# Minibinder design against a Bifidobacterium GyrI-like protein

The target is the GyrI-like small molecule binding domain-containing protein from Bifidobacterium.

Target sequence: MQTVFLIIKQVEGVKHLAGVAATIGDAAKLLAKWEPECPDNFNFLGTKEEYGVTRHLFNIPFNMEYLIYEVPMNSEVPAELFKKEYGGI

Starting binder sequence: MVIVLDNKEKGTYYFISKEDGVAEIIEEGKKDKITVEELMKEFEVETIDELIEVLKEYAKENGFEYVQLS

Nothing here is measured experimentally; all structures and binding effects are computational predictions.

## 1. V4R+K8R+Y13F

Given V4R+K8R+Y13F, the variant is expected to bind less well than the starting sequence, which remains the parent. Originally, binder Val4 rests against target Ile24 and Ala28, Lys8 touches target Thr23, and Tyr13 hydrogen-bonds to target Glu70. The variant has no reliable binding pose. A charge in Val4's nonpolar site or the missing tyrosine hydroxyl could be responsible.

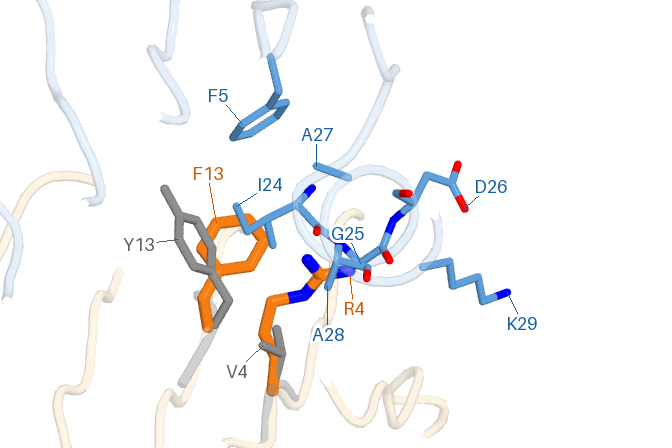
Y13F and V4R overlaid on the parent's pose, with old side chains gray, new ones orange and target residues, including Phe5, Ile24 and Ala28, blue. In every panel, a dashed line is a polar contact in that particular model; the text follows the consensus of the predictions, so the two can differ.

## 2. V2Y+F15Y

Variant V2Y+F15Y shows a predicted loss in affinity. Binder Val2 normally lies along target Phe42, Asn43 and Phe44, while binder Phe15 sits among target Ile24, Phe44, His56 and Phe58. The variant's placement is uncertain, and these largely nonpolar sites may lack room for extra bulk and hydroxyls.

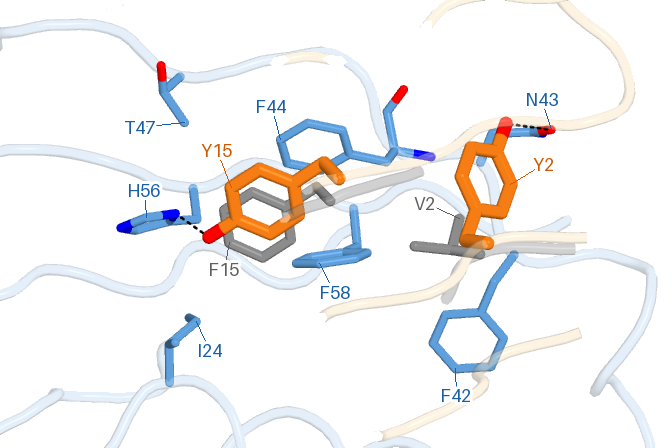
F15Y and V2Y beside target Ile24, Phe42, Phe44 and Phe58.

## 3. V4W

For the V4W variant, the modelled strength of binding shrinks. Valine on the binder's first strand fits against target Ile24 and Ala28, whereas tryptophan yields no dependable pose. The indole is probably too large to lie against this target helix.

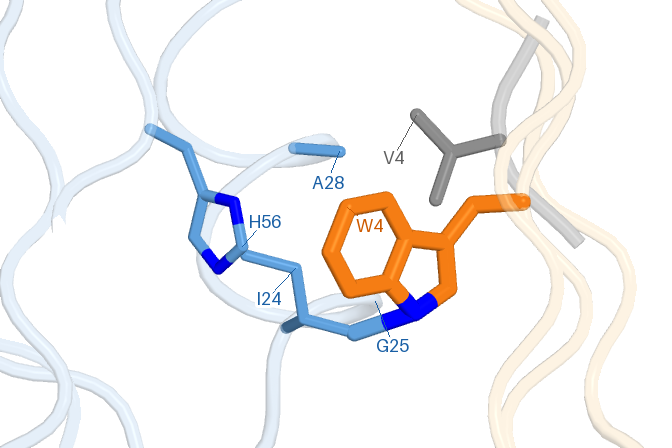
V4W beside target Ile24, Gly25, Ala28 and His56.

## 4. D20N+S70N

Given D20N+S70N, the variant is expected to far surpass the parent sequence in binding, and replaces it. The binder's loop residues Asp20 and Ser70 only graze the target. Asn20 now hydrogen-bonds to target Asn43 and the Phe44 backbone, and Asn70 pairs backbone to backbone with target Asn41 and Phe42. Binder Ser17 also bonds to target Asn43, although binder Glu19 approaches the like-charged target Asp40. The added hydrogen bonds plausibly explain the gain, but neither mutation is tested alone.

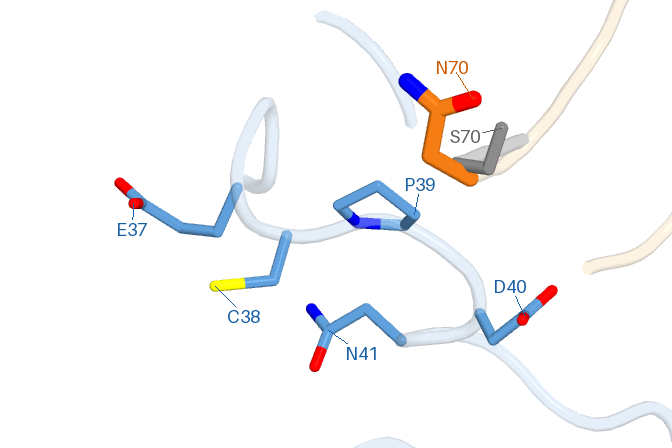
S70N beside target Pro39, Asp40 and Asn41.

## 5. M40Q

Variant M40Q shows a computed loss in affinity. Neither methionine nor glutamine at this position in the binder's first helix makes lasting contact with the target, so the contacts do not explain the result.

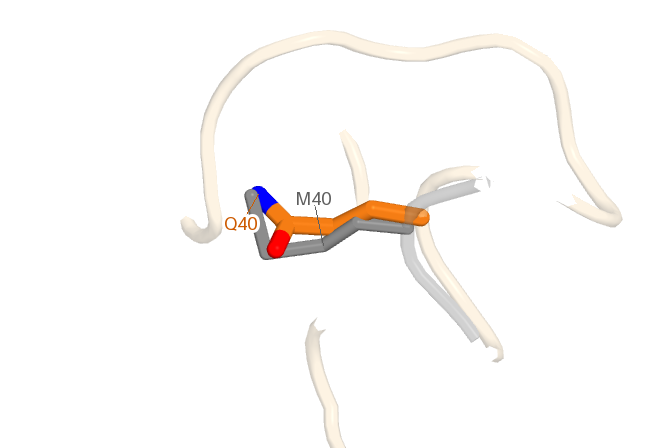
M40Q, with no target residue near enough to draw.

## 6. E24W+I26M+N70T

For the E24W+I26M+N70T variant, predicted binding weakens. Binder Trp24 leans on target Phe44 and Thr47 but lacks glutamate's hydrogen bonds to the latter. Binder Met26 brushes target Glu70, and Thr70 shifts the backbone pairing to target Asp40 and Asn41. Binder Lys31 trades its bond to target Thr47 for a salt bridge with target Glu49, and the bonds to target Asn43 disappear. This eroded polar network may account for the decline.

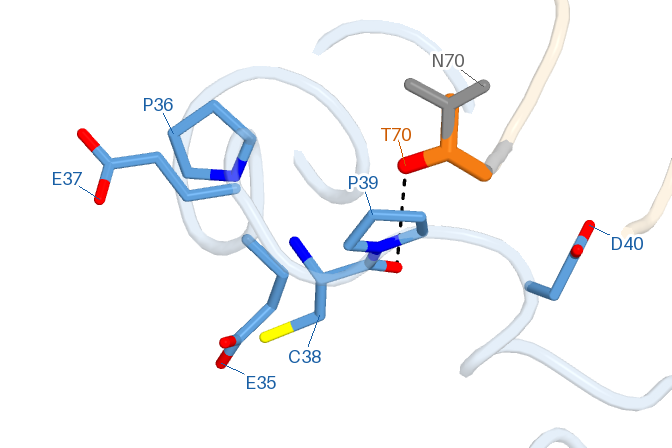
N70T beside target Glu35 through Asp40.

## 7. M1I+E65Y+L69V

Given M1I+E65Y+L69V, binding is expected to fall far short of the parent sequence. In the parent, Met1 pairs with the target Phe42 backbone, Glu65 forms a salt bridge with target Lys29, and Leu69 nestles among target Ala28, Leu31, Ala32, Phe42 and Phe58. The variant cannot be placed reliably. Removing the charge and underfilling the hydrophobic pocket are both plausible causes.

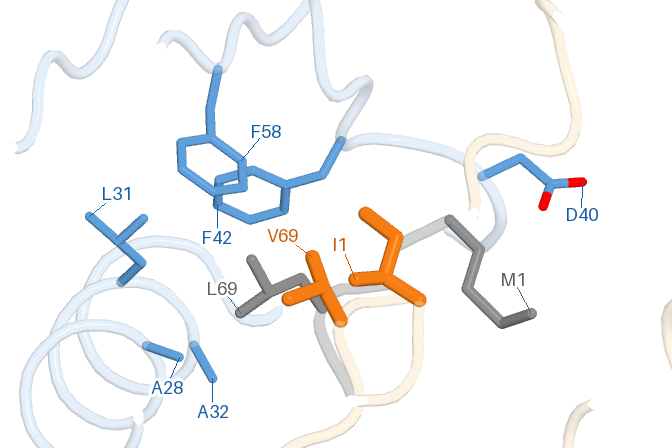
L69V and M1I overlaid on the parent's pose, near target Leu31, Phe42 and Phe58.

## 8. N20S+E24R+L69F

Variant N20S+E24R+L69F shows a large predicted loss in affinity. Binder Ser20 keeps the bond to the target Phe44 backbone but not to Asn43. Binder Arg24 makes no stable contact and Lys31 also lets go, removing their hydrogen bonds to target Thr47. Binder Phe69 touches the same residues as leucine, so the lost polar contacts seem the likelier cause, though crowding remains possible.

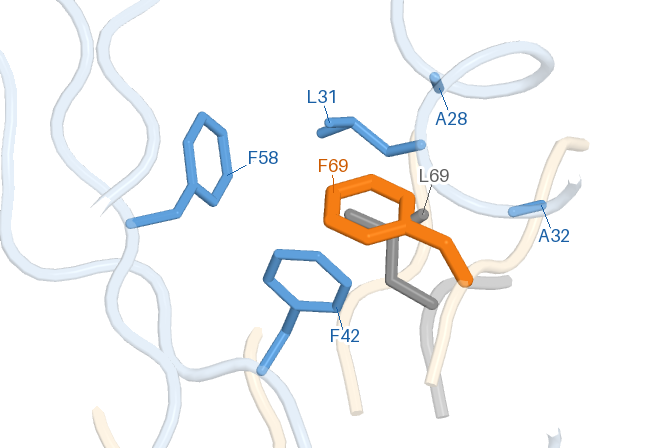
L69F among target Ala28, Leu31, Ala32, Phe42 and Phe58.

## 9. D6F+Y13W+F15V

For the D6F+Y13W+F15V variant, computed binding strength drops sharply. No trustworthy pose emerges. The parent's Asp6 hydrogen-bonds to target Thr23 and the Gly25 backbone at the start of a helix, a role phenylalanine cannot fill. Binder Tyr13's bonds to target His56 and Glu70 and binder Phe15's aromatic packing are also at stake, so the cause is unresolved.

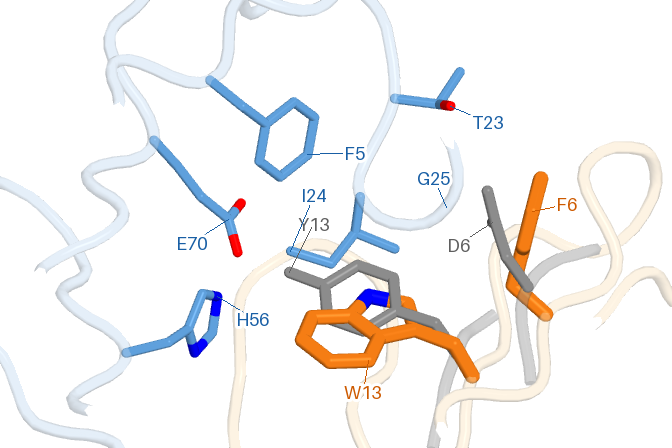
Y13W and D6F overlaid on the parent's pose, near target Thr23, Gly25, His56 and Glu70.

## 10. Y13M

Given Y13M, the variant is expected to bind better than the parent sequence, and is carried forward. Tyrosine on the binder's second strand touches target Ile24 and hydrogen-bonds to target His56 and Glu70. Methionine gives up those bonds and lies against target Phe5 and Ile24. Binder Val4 also reaches target Phe58, and binder Ile26 meets target Thr47. A flexible nonpolar chain may let the sheet settle more closely.

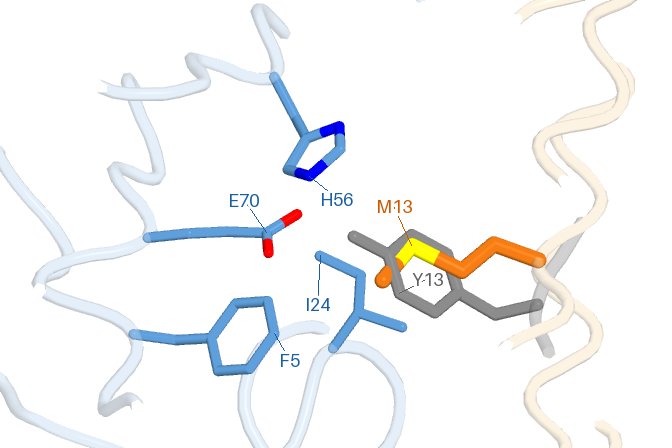
Y13M beside target Phe5, Ile24, His56 and Glu70.

## 11. K31A+V67L

Variant K31A+V67L shows a steep loss in modelled affinity. In the parent, Lys31 bonds to the target Thr47 backbone and Val67 sits against target Gly25, Ala28 and Lys29. The variant's pose is uncertain. Alanine has no side-chain donor, and leucine may be too long for this close approach to the helix.

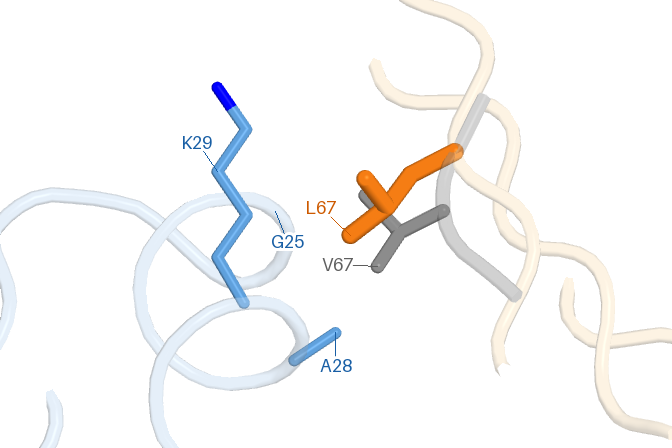
V67L beside target Gly25, Ala28 and Lys29.

## 12. V4L+N70E

For the V4L+N70E variant, predicted binding strength shrinks greatly. The parent's Val4 touches target Ala28 and Phe58, and its Asn70 pairs with the target Phe42 backbone, but the variant finds no convincing pose. Leucine may overfill the valine site, in line with the other enlargements there, and glutamate could be repelled by the acidic target loop.

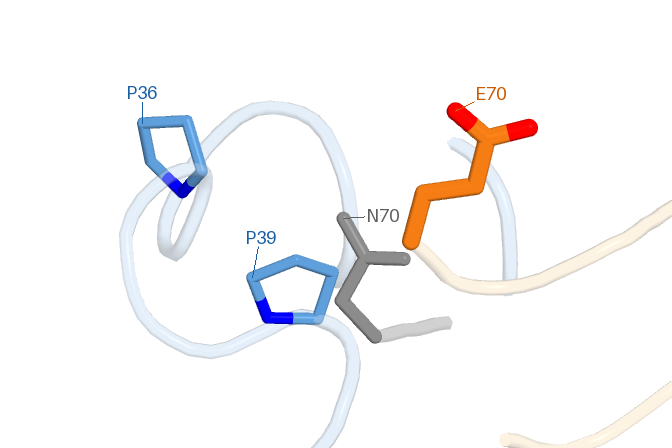
N70E beside target Pro36 and Pro39.

## 13. D6K+F15Y+V67I

Given D6K+F15Y+V67I, the variant is expected to bind far more weakly than the parent sequence. Its contacts cannot be assigned reliably. On the binder, Lys6 reverses the charge facing target Thr23 and Gly25, Tyr15 adds a hydroxyl at the aromatic patch, and Ile67 adds bulk against the target helix. Any of these could contribute.

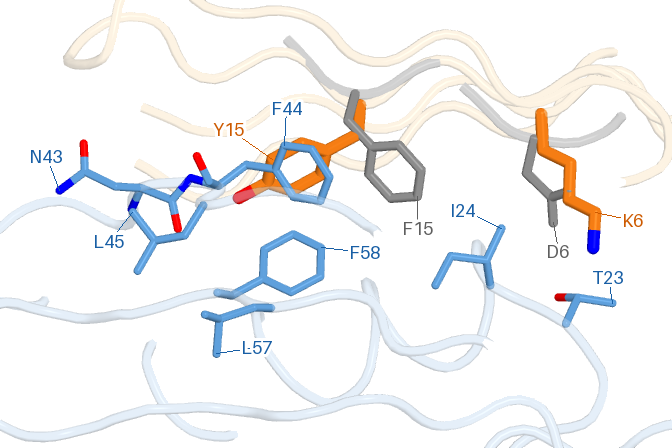
F15Y and D6K overlaid on the parent's pose, near target Thr23, Ile24, Phe44 and Phe58.

## 14. V2Y

Variant V2Y shows a large computed loss in affinity. Binder Val2 fits along target Phe42, Asn43 and Phe44, while tyrosine leaves the complex poorly defined. The mutation is unfavorable even without F15Y, probably because the ring is too big for the site.

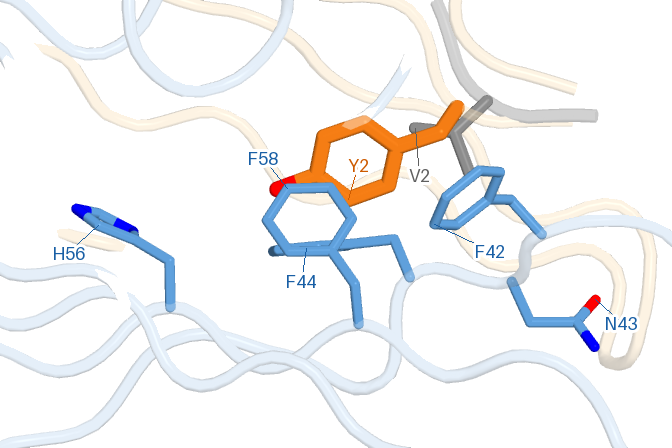
V2Y overlaid on the parent's pose, near target Phe42, Asn43 and Phe44.

## 15. K8F

For the K8F variant, predicted binding strength stays about the same, and the parent sequence is kept. Lysine and phenylalanine in this binder loop both touch target Thr23, suggesting that the contact needs no positive charge.

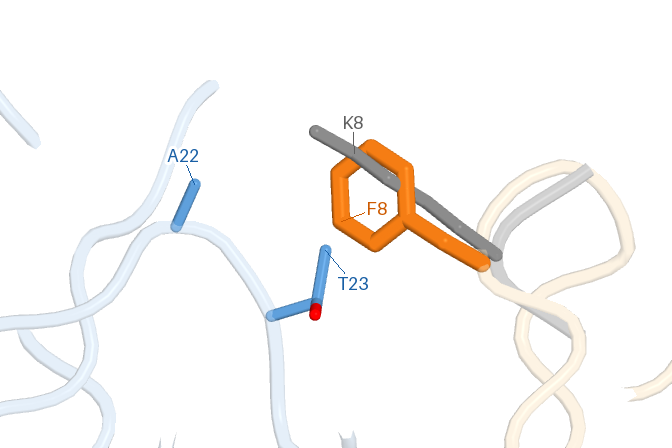
K8F beside target Ala22 and Thr23.

## 16. K8P+E19N+I48F

Given K8P+E19N+I48F, the variant is expected to surpass the parent sequence in binding, and is adopted. Binder Pro8 keeps the contact with target Thr23, and binder position 48 stays off the interface. Where binder Glu19 only skims target Phe42 and Asn43, Asn19 hydrogen-bonds to the target backbone at Asp40 and Phe42. A neutral amide may suit this acidic loop better, but its contribution is not isolated.

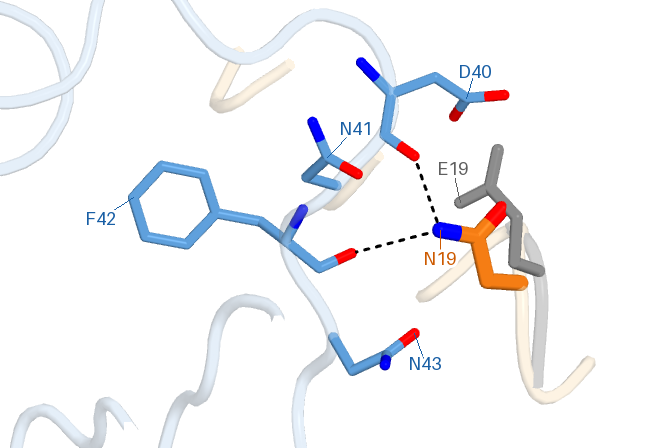
E19N beside target Asp40, Asn41, Phe42 and Asn43.

## What the predictions favor

The best design carries K8P+Y13M+E19N+D20N+I48F+S70N and is predicted to bind far better than the starting sequence.

Final sequence: MVIVLDNPEKGTMYFISKNNGVAEIIEEGKKDKITVEELMKEFEVETFDELIEVLKEYAKENGFEYVQLN

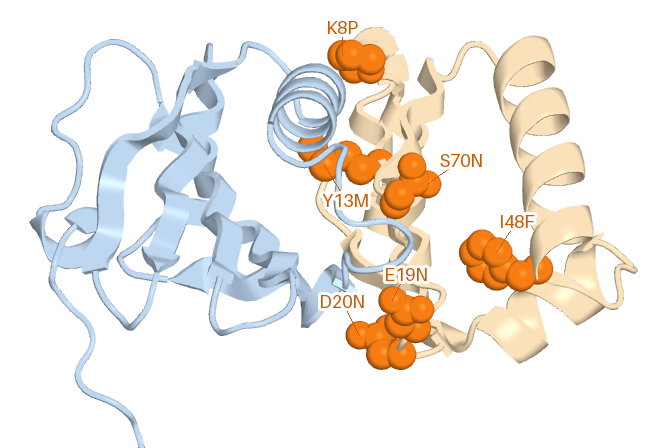
The final complex, with the target pale blue, the binder pale orange and side chains that differ from the start as orange spheres.

The predictions favor a closely fitted nonpolar sheet. Binder Val2, Val4, Phe15, Val67 and Leu69 cover the target helix around Ala28 and the neighboring Phe42, Phe44 and Phe58. At binder position 13, methionine is preferred to tyrosine despite the lost hydrogen bonds.

Around this core, the favored binder keeps Asp6 at target Thr23 and Gly25, Glu24 and Lys31 at target Thr47, and Glu65 at target Lys29. Its Asn19, Asn20 and Asn70 hydrogen-bond along the target backbone from Asp40 to Phe44. Support for these polar choices comes from combined mutations, while binder position 8 tolerates varied side chains.

The clearest thing to avoid is a large aromatic at binder position 2 or 4. More tentatively, the predictions disfavor replacing binder Phe15 or Leu69, enlarging Val67, or giving up the hydrogen bonds around the rim.